Substitutions in a minibinder against a DjlA N-terminal domain protein

The target is a co-chaperone DjlA N-terminal domain-containing protein from Cytophagales.

Target sequence: MSQKEKSLAHFQNLYLLAMADDKLEIEEKIFLTEITRKLGLSLEDVSPVIDNYKNLDMVIPETNEQRLHQLKDLVRMMVIDAQIHDDEYTICLRFAEKYGFSQGTLEGLIDQVIKEEKMN

Starting minibinder: NMTADGAFEFALLVKMTMPPIRENGMSDAEIKRSARQLAERFKELSGGSEEDFYRYVEENREQFPLLADLLERFR

The two are predicted to dock like this:
């Protein structure tokens, strides 16, 4: 996959998690705008994902390094408003398992991210 | 005083906010809440005022046609 295709897949996975209940909170929108800029994606690049997310599925990253990096971003978004919604946790766990990580690894990342945010 | 990065982030925020309106049939209360959130983020990104928000959206109506129309209802 090209670098652009990898970046779009990362945005797609984040968007699917954020839209788990078909609603997008302002904190999640802001996080997504920052990630899109960091990934070097344009509005035209991400618009098809935003417009058609209900027809899209997760894209499993090729390497374990990419999977872990993306899983941490998924966790950051899931906990961004200090509420963990059951729908988002269920989907985030599905991402972790598809990436080849245990639920225990996911729980450890959640604890790590929450600790990082509270130390700010 | 919006930077290029700020303008990009605002435009994407509007894109993620406006497209669900047609599909979901947002109430007037939901529309007003979304408009307030966009205005607050605009002020954070630009350092400007709420009046600067309305002016920016109108000056860029070609980019934000739905938002511009909605804001006319509330001015």
């Amino acid at each position: 996959m090209s670098q652009k295709e990898k970046s779009l897949a990362h945005f797609q996975n984040l968007y699917l998690l954020a839209m788990a209940d078909d609603k997008l909170e302002i904190e999640e929108k802001i996080f997504l705008t920052e990630i899109t800029r960091k990934l070097g994606l344009s509005l035209e690049d991400v618009s098809p994902v935003i417009d058609n997310y209900k027809n899209l599925d997760m894209v499993i990253p090729e390497t374990n390094e990419q999977r872990l990096h993306q899983l941490k971003d998924l966790v950051r978004m899931m906990v961004i408003d200090a509420q963990i919604h059951d729908d988002e946790y269920t989907i985030c766990l599905r991402f972790a398992e598809k990436y080849g990580f245990s639920q225990g690894t996911l729980e450890g990342l959640i604890d790590q991210v929450i600790k990082e945010e509270k130390m700010n | 005083n919006m930077t290029a990065d700020g303008a990009f982030e605002f435009a994407l925020l509007v894109k993620m906010t406006m497209p669900p309106i047609r599909e979901n049939g947002m109430s007037d209360a939901e529309i007003k809440r979304s408009a307030r959130q966009l205005a607050e983020r605009f002020k954070e990104l630009s350092g400007g005022s709420e009046e600067d928000f309305y002016r920016y959206v109108e000056e860029n109506r070609e980019q934000f046609p739905l938002l511009a129309d909605l804001l006319e209802r509330f001015r």

All structures and binding effects described here are computed predictions, not laboratory measurements.

Q: What does R41K do in the binder's second helix?

A: Predicted binding is weaker, so the starting design remains the template. Both Arg41 and Lys41 rest against the target's Ile30. Since the contact survives, the difference may lie in arginine's longer reach and flat guanidinium group, which could cover that hydrophobic side chain better.

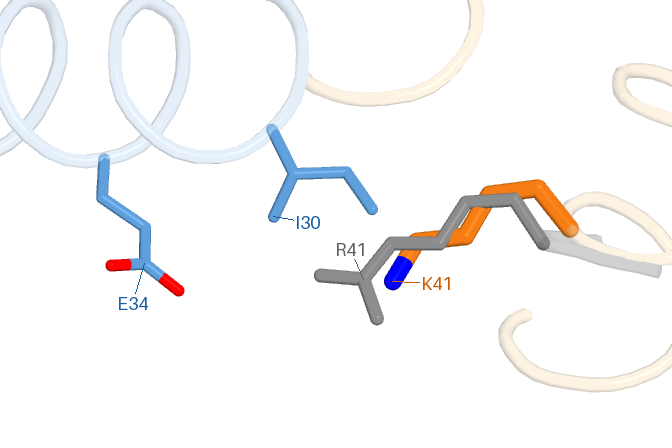
R41K beside target Ile30 and Glu34, with the old side chain gray, the new one orange and target residues blue. Here and below, any dashes link polar atoms that lie close in one sampled model; the text counts only contacts that most of the models share.

Q: How does F8Y, in the first helix, fare?

A: It is predicted to be damaging and is not kept. Phe8 lies against the target's Thr36, Arg37, Ser42 and Leu43. Tyr8 gains a hydrogen bond to the target's Leu41 backbone but leaves Thr36 and Leu43, and binder Leu12 also loses Leu43. Accommodating the hydroxyl seems to cost more in packing than the bond repays.

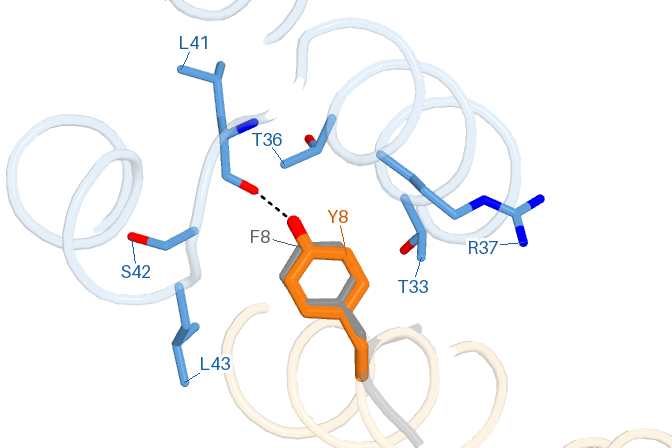
F8Y with target Thr36, Arg37, Leu41, Ser42 and Leu43.

Q: What happens with Q37L in the second helix?

A: The variant is predicted to bind more weakly, and Gln37 stays. Either side chain meets the target's Ile26. Leucine might seem the natural partner for an isoleucine, but it picks up no further contact, and the interface offers no clear explanation for the loss.

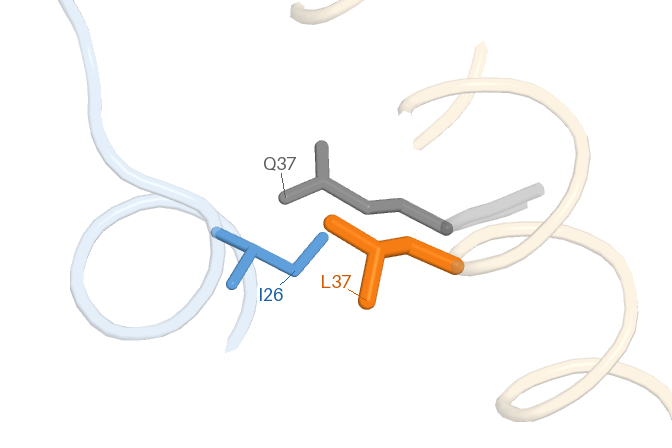
Q37L next to target Ile26.

Q: What is the effect of D5Q, near the start of the first helix?

A: It is predicted to be tolerated, with no real gain, so the template stands. Asp5 touches the target's Arg37 without forming a salt bridge, and neutral Gln5 does likewise. The negative charge apparently contributes little here.

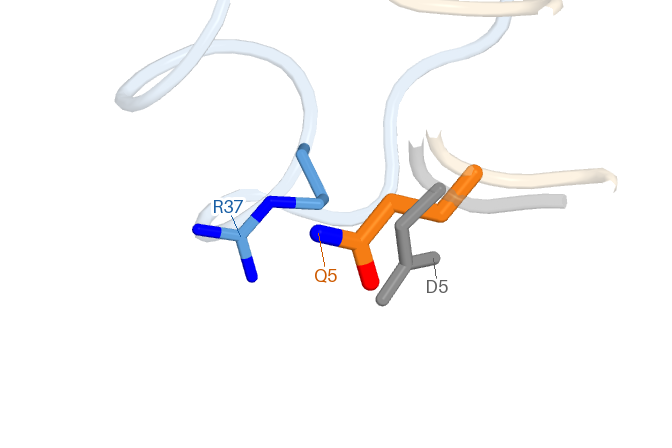
D5Q next to target Arg37.

Q: How does L13I/A35L, with a substitution in each of the first two helices, compare?

A: Predicted binding is stronger, and this variant becomes the template. Leu13 contacts the target's Ile26 and Lys29, whereas Ile13 contacts Lys29 and Thr33. Binder Glu9 also no longer sits close to the target's similarly charged Glu34, though that happens in the preceding variants too, without benefit. Position 35 has no lasting target contact as alanine or leucine, so any effect there is probably indirect. Neither substitution can be credited alone.

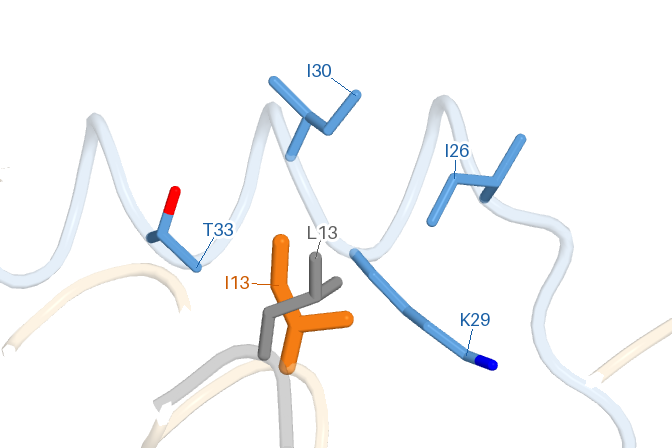
L13I among target Ile26, Lys29, Ile30 and Thr33.

Q: What does R41G do to the new template?

A: It is expected to hurt badly and is discarded. Glycine has no side chain to replace Arg41's contact with the target's Ile30. Its flexibility may also loosen the binder's second helix.

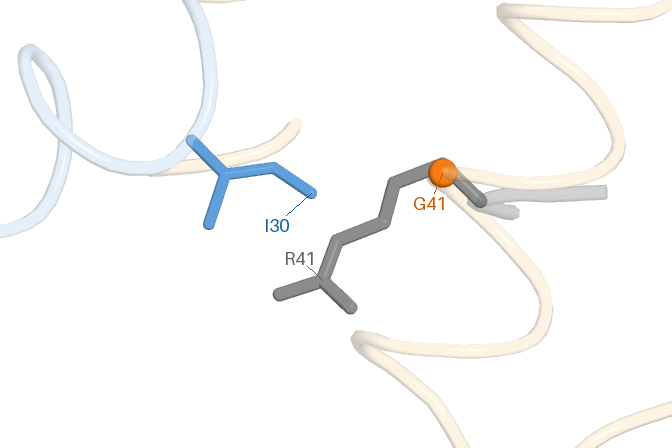
R41G near target Ile30.

Q: What about I13K/R41Y?

A: Predicted binding is far weaker, and both substitutions are dropped. In the template, Ile13 meets the target's Lys29 and Thr33, and Arg41 meets its Ile30. The variant cannot be placed reliably on the target, so its contacts are unknown. A lysine facing target Lys29 could be repelled, and tyrosine may fit poorly over Ile30, but their effects cannot be separated.

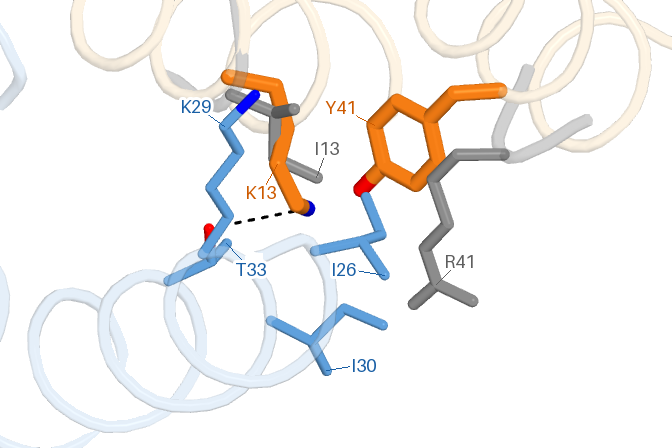
I13K/R41Y with target Ile26, Lys29, Ile30 and Thr33.

Q: How does the second helix respond to R33Y?

A: Predicted binding is essentially unchanged, and Arg33 is retained. Neither it nor Tyr33 keeps a consistent hold on the target, which may explain the indifference. Binder Phe8 slips away from the target's Leu43 at no evident cost.

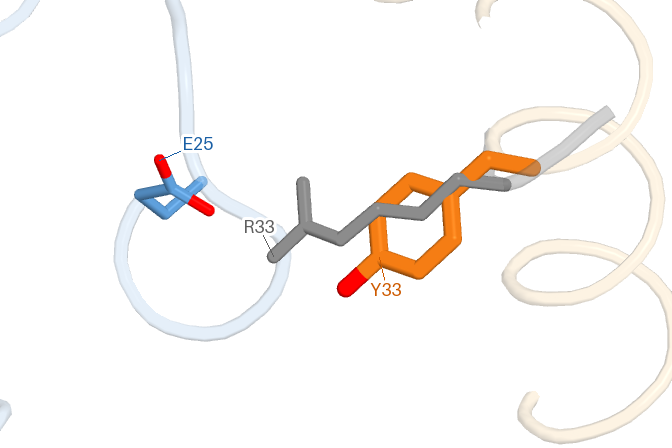
R33Y near target Glu25.

Q: What comes of reversing a charge with R41E?

A: The variant is predicted to bind more weakly, so the template is unchanged. Glu41 still reaches the target's Ile30, as Arg41 does. With lysine also falling short and glycine much worse, arginine's length and shape probably matter, beyond its positive charge.

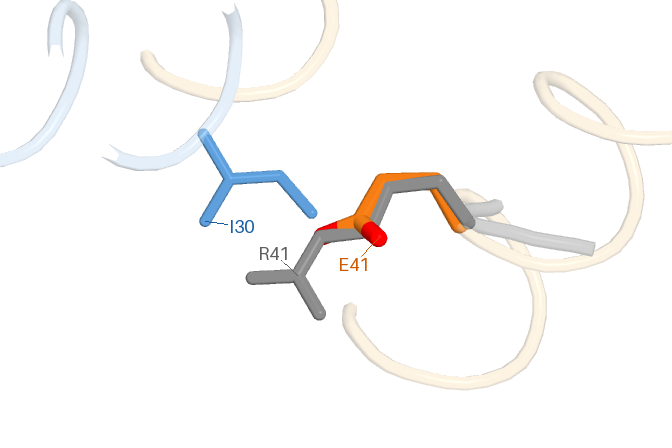
R41E against target Ile30.

Q: What does T17F do in the first helix?

A: It is predicted to be severely damaging and is set aside. Thr17 forms a hydrogen bond with the target's Lys29, while Phe17 only grazes that residue. A large ring cannot replace the hydroxyl as a partner for lysine's amino group, and it finds no compensating hydrophobic surface.

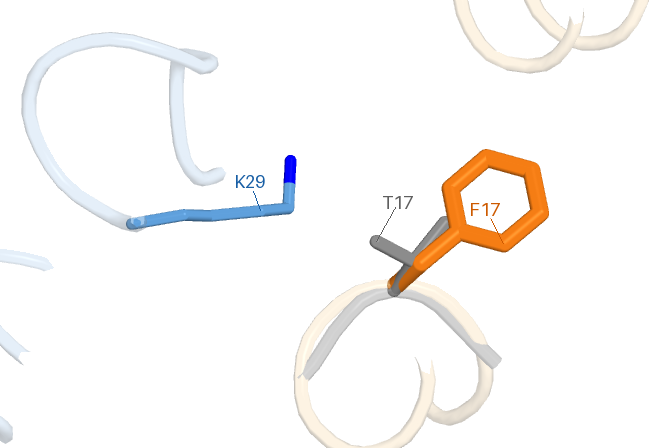
T17F beside target Lys29.

Q: How does P19A, further along that helix, turn out?

A: It is predicted to be advantageous and joins the template. Pro19 has no persistent target contact, and Ala19 merely brushes the target's Ile50 and Asp51. The larger changes are elsewhere: binder Pro20 now meets target Met19, binder Asn24 hydrogen-bonds to target Lys54, and binder Ile13 reaches target Ile30, although binder Phe8 loses target Leu43. Removing one of two consecutive prolines may let the helix settle closer to the target.

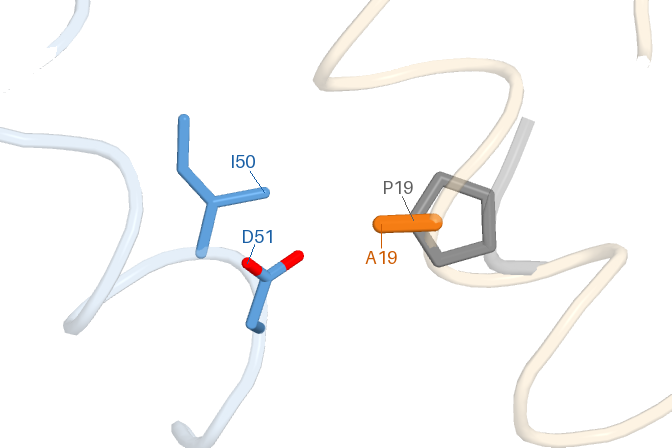
P19A near target Ile50 and Asp51.

Q: What about N1S, at the binder's amino terminus?

A: This substitution is predicted to be tolerated but brings no advantage, so it is not adopted. Neither Asn1 nor Ser1 engages the target from this terminal loop.

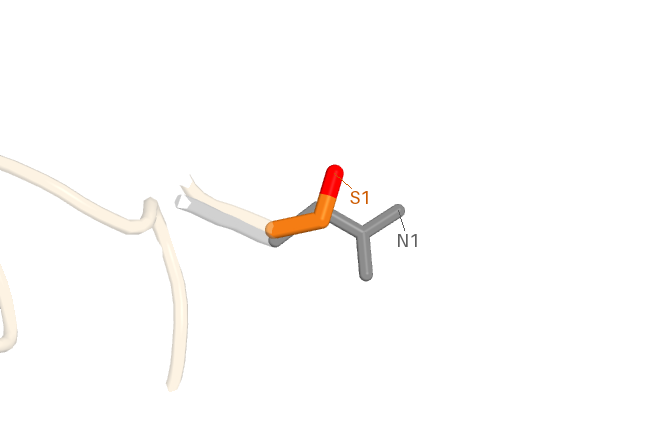
N1S, with no target residue close enough to be drawn.

Q: What follows from E23Q, late in the first helix?

A: The variant is predicted to bind more tightly and takes over as the template. Glu23 makes only glancing contact with the target's Asp51. Gln23 hydrogen-bonds to the backbone of target Ile50 and Asp51 and leans against target Tyr53. Binder Asn24 also gains contact with target Asp22, including a hydrogen bond to its backbone. The likely reason is that an amide can donate hydrogen bonds, which a carboxylate cannot, and brings no negative charge near Asp51.

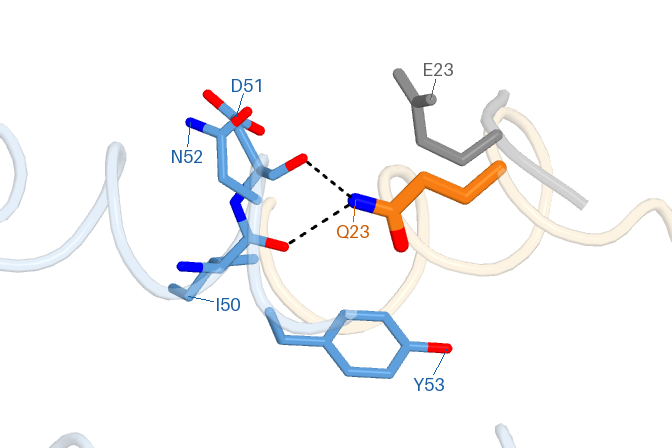
E23Q with target Ile50, Asp51, Asn52 and Tyr53.

Q: How does F8V/L12V fare?

A: The pair is expected to hurt and is not carried forward. Phe8 covers the target's Thr36, Arg37 and Ser42, but Val8 falls out of contact. Val12 keeps Leu12's contacts with target Thr33 and Leu43 while losing Thr36. Shortening both side chains probably leaves this patch underfilled, though each one's share is unknown.

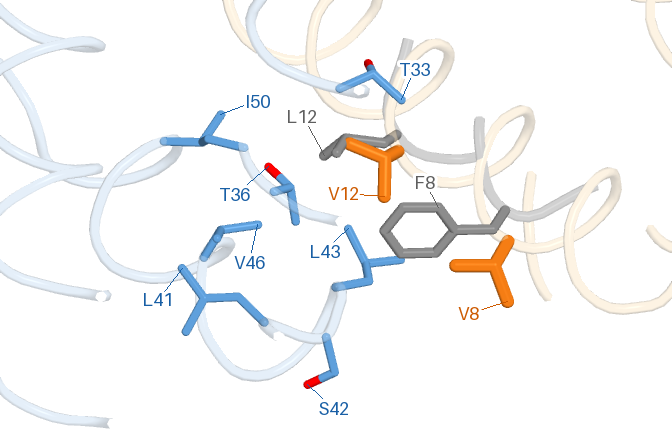
F8V/L12V with target Thr33, Thr36, Ser42 and Leu43.

Q: What happens when I13L restores the starting residue?

A: Predicted binding is about the same, and the template keeps Ile13. Leu13 preserves the contacts with the target's Lys29 and Thr33 and adds Ile30. Binder Asp5 gains a salt bridge to target Arg37, while binder Met16 loses target Ile50. This suggests that the earlier gain from L13I/A35L may owe something to Leu35, although the template has changed since then.

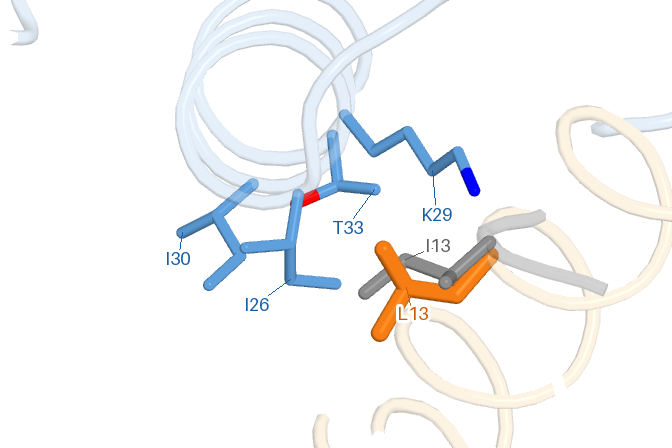
I13L among target Ile26, Lys29, Ile30 and Thr33.

Q: What is the result of K15R/Q23R?

A: It is predicted to be damaging, and the template stays. Arg15 retains Lys15's salt bridge to the target's Asp51 and its contacts with Leu43 and Ile50, but loses Ser47. Arg23 keeps the hydrogen bond to the Asp51 backbone, yet gives up Gln23's hold on target Ile50 and Tyr53. Binder Pro20 and Asn24 also lose target Met19 and Asp22, respectively. Extra bulk may push this end of the helix away, but either arginine could be responsible.

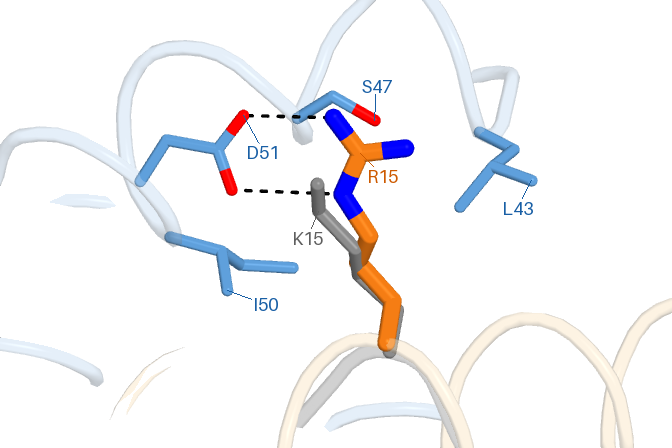
K15R with target Leu43, Ser47, Ile50 and Asp51.

Q: What does L12K do in the middle of the first helix?

A: It is predicted to be tolerated, without improving on the template, so Leu12 remains. Like leucine, Lys12 contacts the target's Thr33, Thr36 and Leu43. It also reaches Ser42 and hydrogen-bonds to Thr36 and the Leu41 backbone. Meanwhile, binder Phe8 loses target Thr36 and Ser42, and binder Ile13 loses target Thr33. Lysine's hydrocarbon stem seems to stand in for leucine, with the new bonds offset by its neighbors' losses.

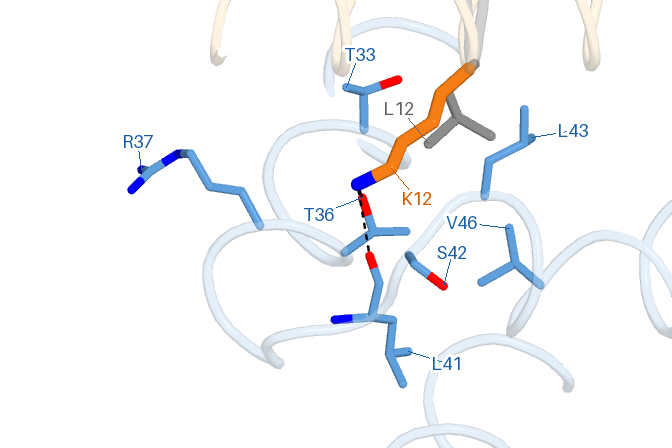
L12K with target Thr33, Thr36, Leu41, Ser42 and Leu43.

Q: How does I13V compare with the template?

A: Predicted binding is weaker, so Ile13 is kept. Valine, one carbon smaller, still touches the target's Lys29 but no longer reaches Thr33. As leucine and isoleucine perform alike, sufficient hydrophobic bulk seems more important than the branching pattern.

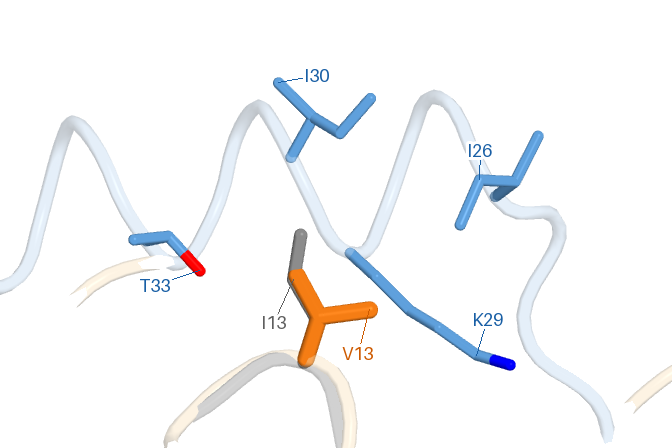
I13V among target Ile26, Lys29, Ile30 and Thr33.

Q: Which design comes out best overall?

A: The template carrying L13I/P19A/E23Q/A35L, which is predicted to bind far more tightly than the starting design and has a confidently modelled interface.

Final sequence: NMTADGAFEFALIVKMTMAPIRQNGMSDAEIKRSLRQLAERFKELSGGSEEDFYRYVEENREQFPLLADLLERFR

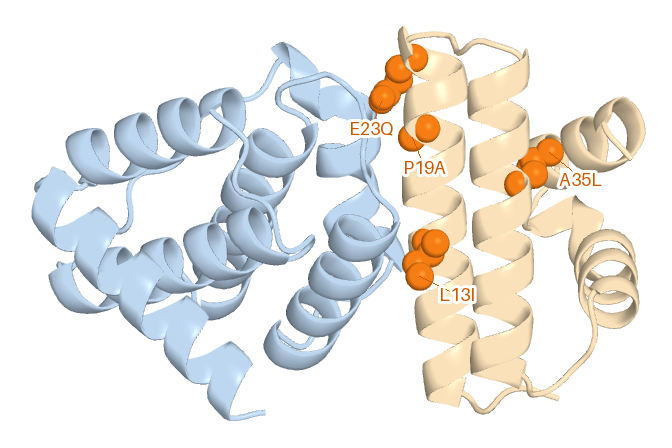
The final complex, with the target pale blue, the binder pale orange and side chains that differ from the start as orange spheres.

Q: What does this target want from a binder?

A: The predictions favor a first helix that lays sizable, mostly hydrophobic side chains along the target's Lys29, Thr33, Thr36 and Leu43. That means phenylalanine at binder position 8, leucine or lysine at 12, and isoleucine or leucine at 13. Binder Met16, never varied, sits against target Tyr15, Leu24, Lys29, Leu32 and Ile50.

Around these, the favored polar contacts are binder Thr17 with target Lys29, binder Lys15 with target Asp51, and binder Gln23 with the backbone of target Ile50 and Asp51. Alanine at binder position 19 appears to help Pro20 and Asn24 reach the target.

In the second helix, the predictions favor Gln37 against target Ile26 and Arg41 against target Ile30, with Leu35 retained although its own contribution is unresolved. The final model also pairs binder Glu30 with target Lys23 and binder Arg33 with target Glu25 in salt bridges, though replacing Arg33 is tolerated in an earlier template. Binder positions 1 and 5 also accept the substitutions tried.

The predictions argue against tyrosine at binder position 8, valine at 13 or at 8 and 12 together, a bulky ring at 17, proline at 19, glutamate at 23, paired arginines at 15 and 23, leucine at 37, and giving up the arginine at 41.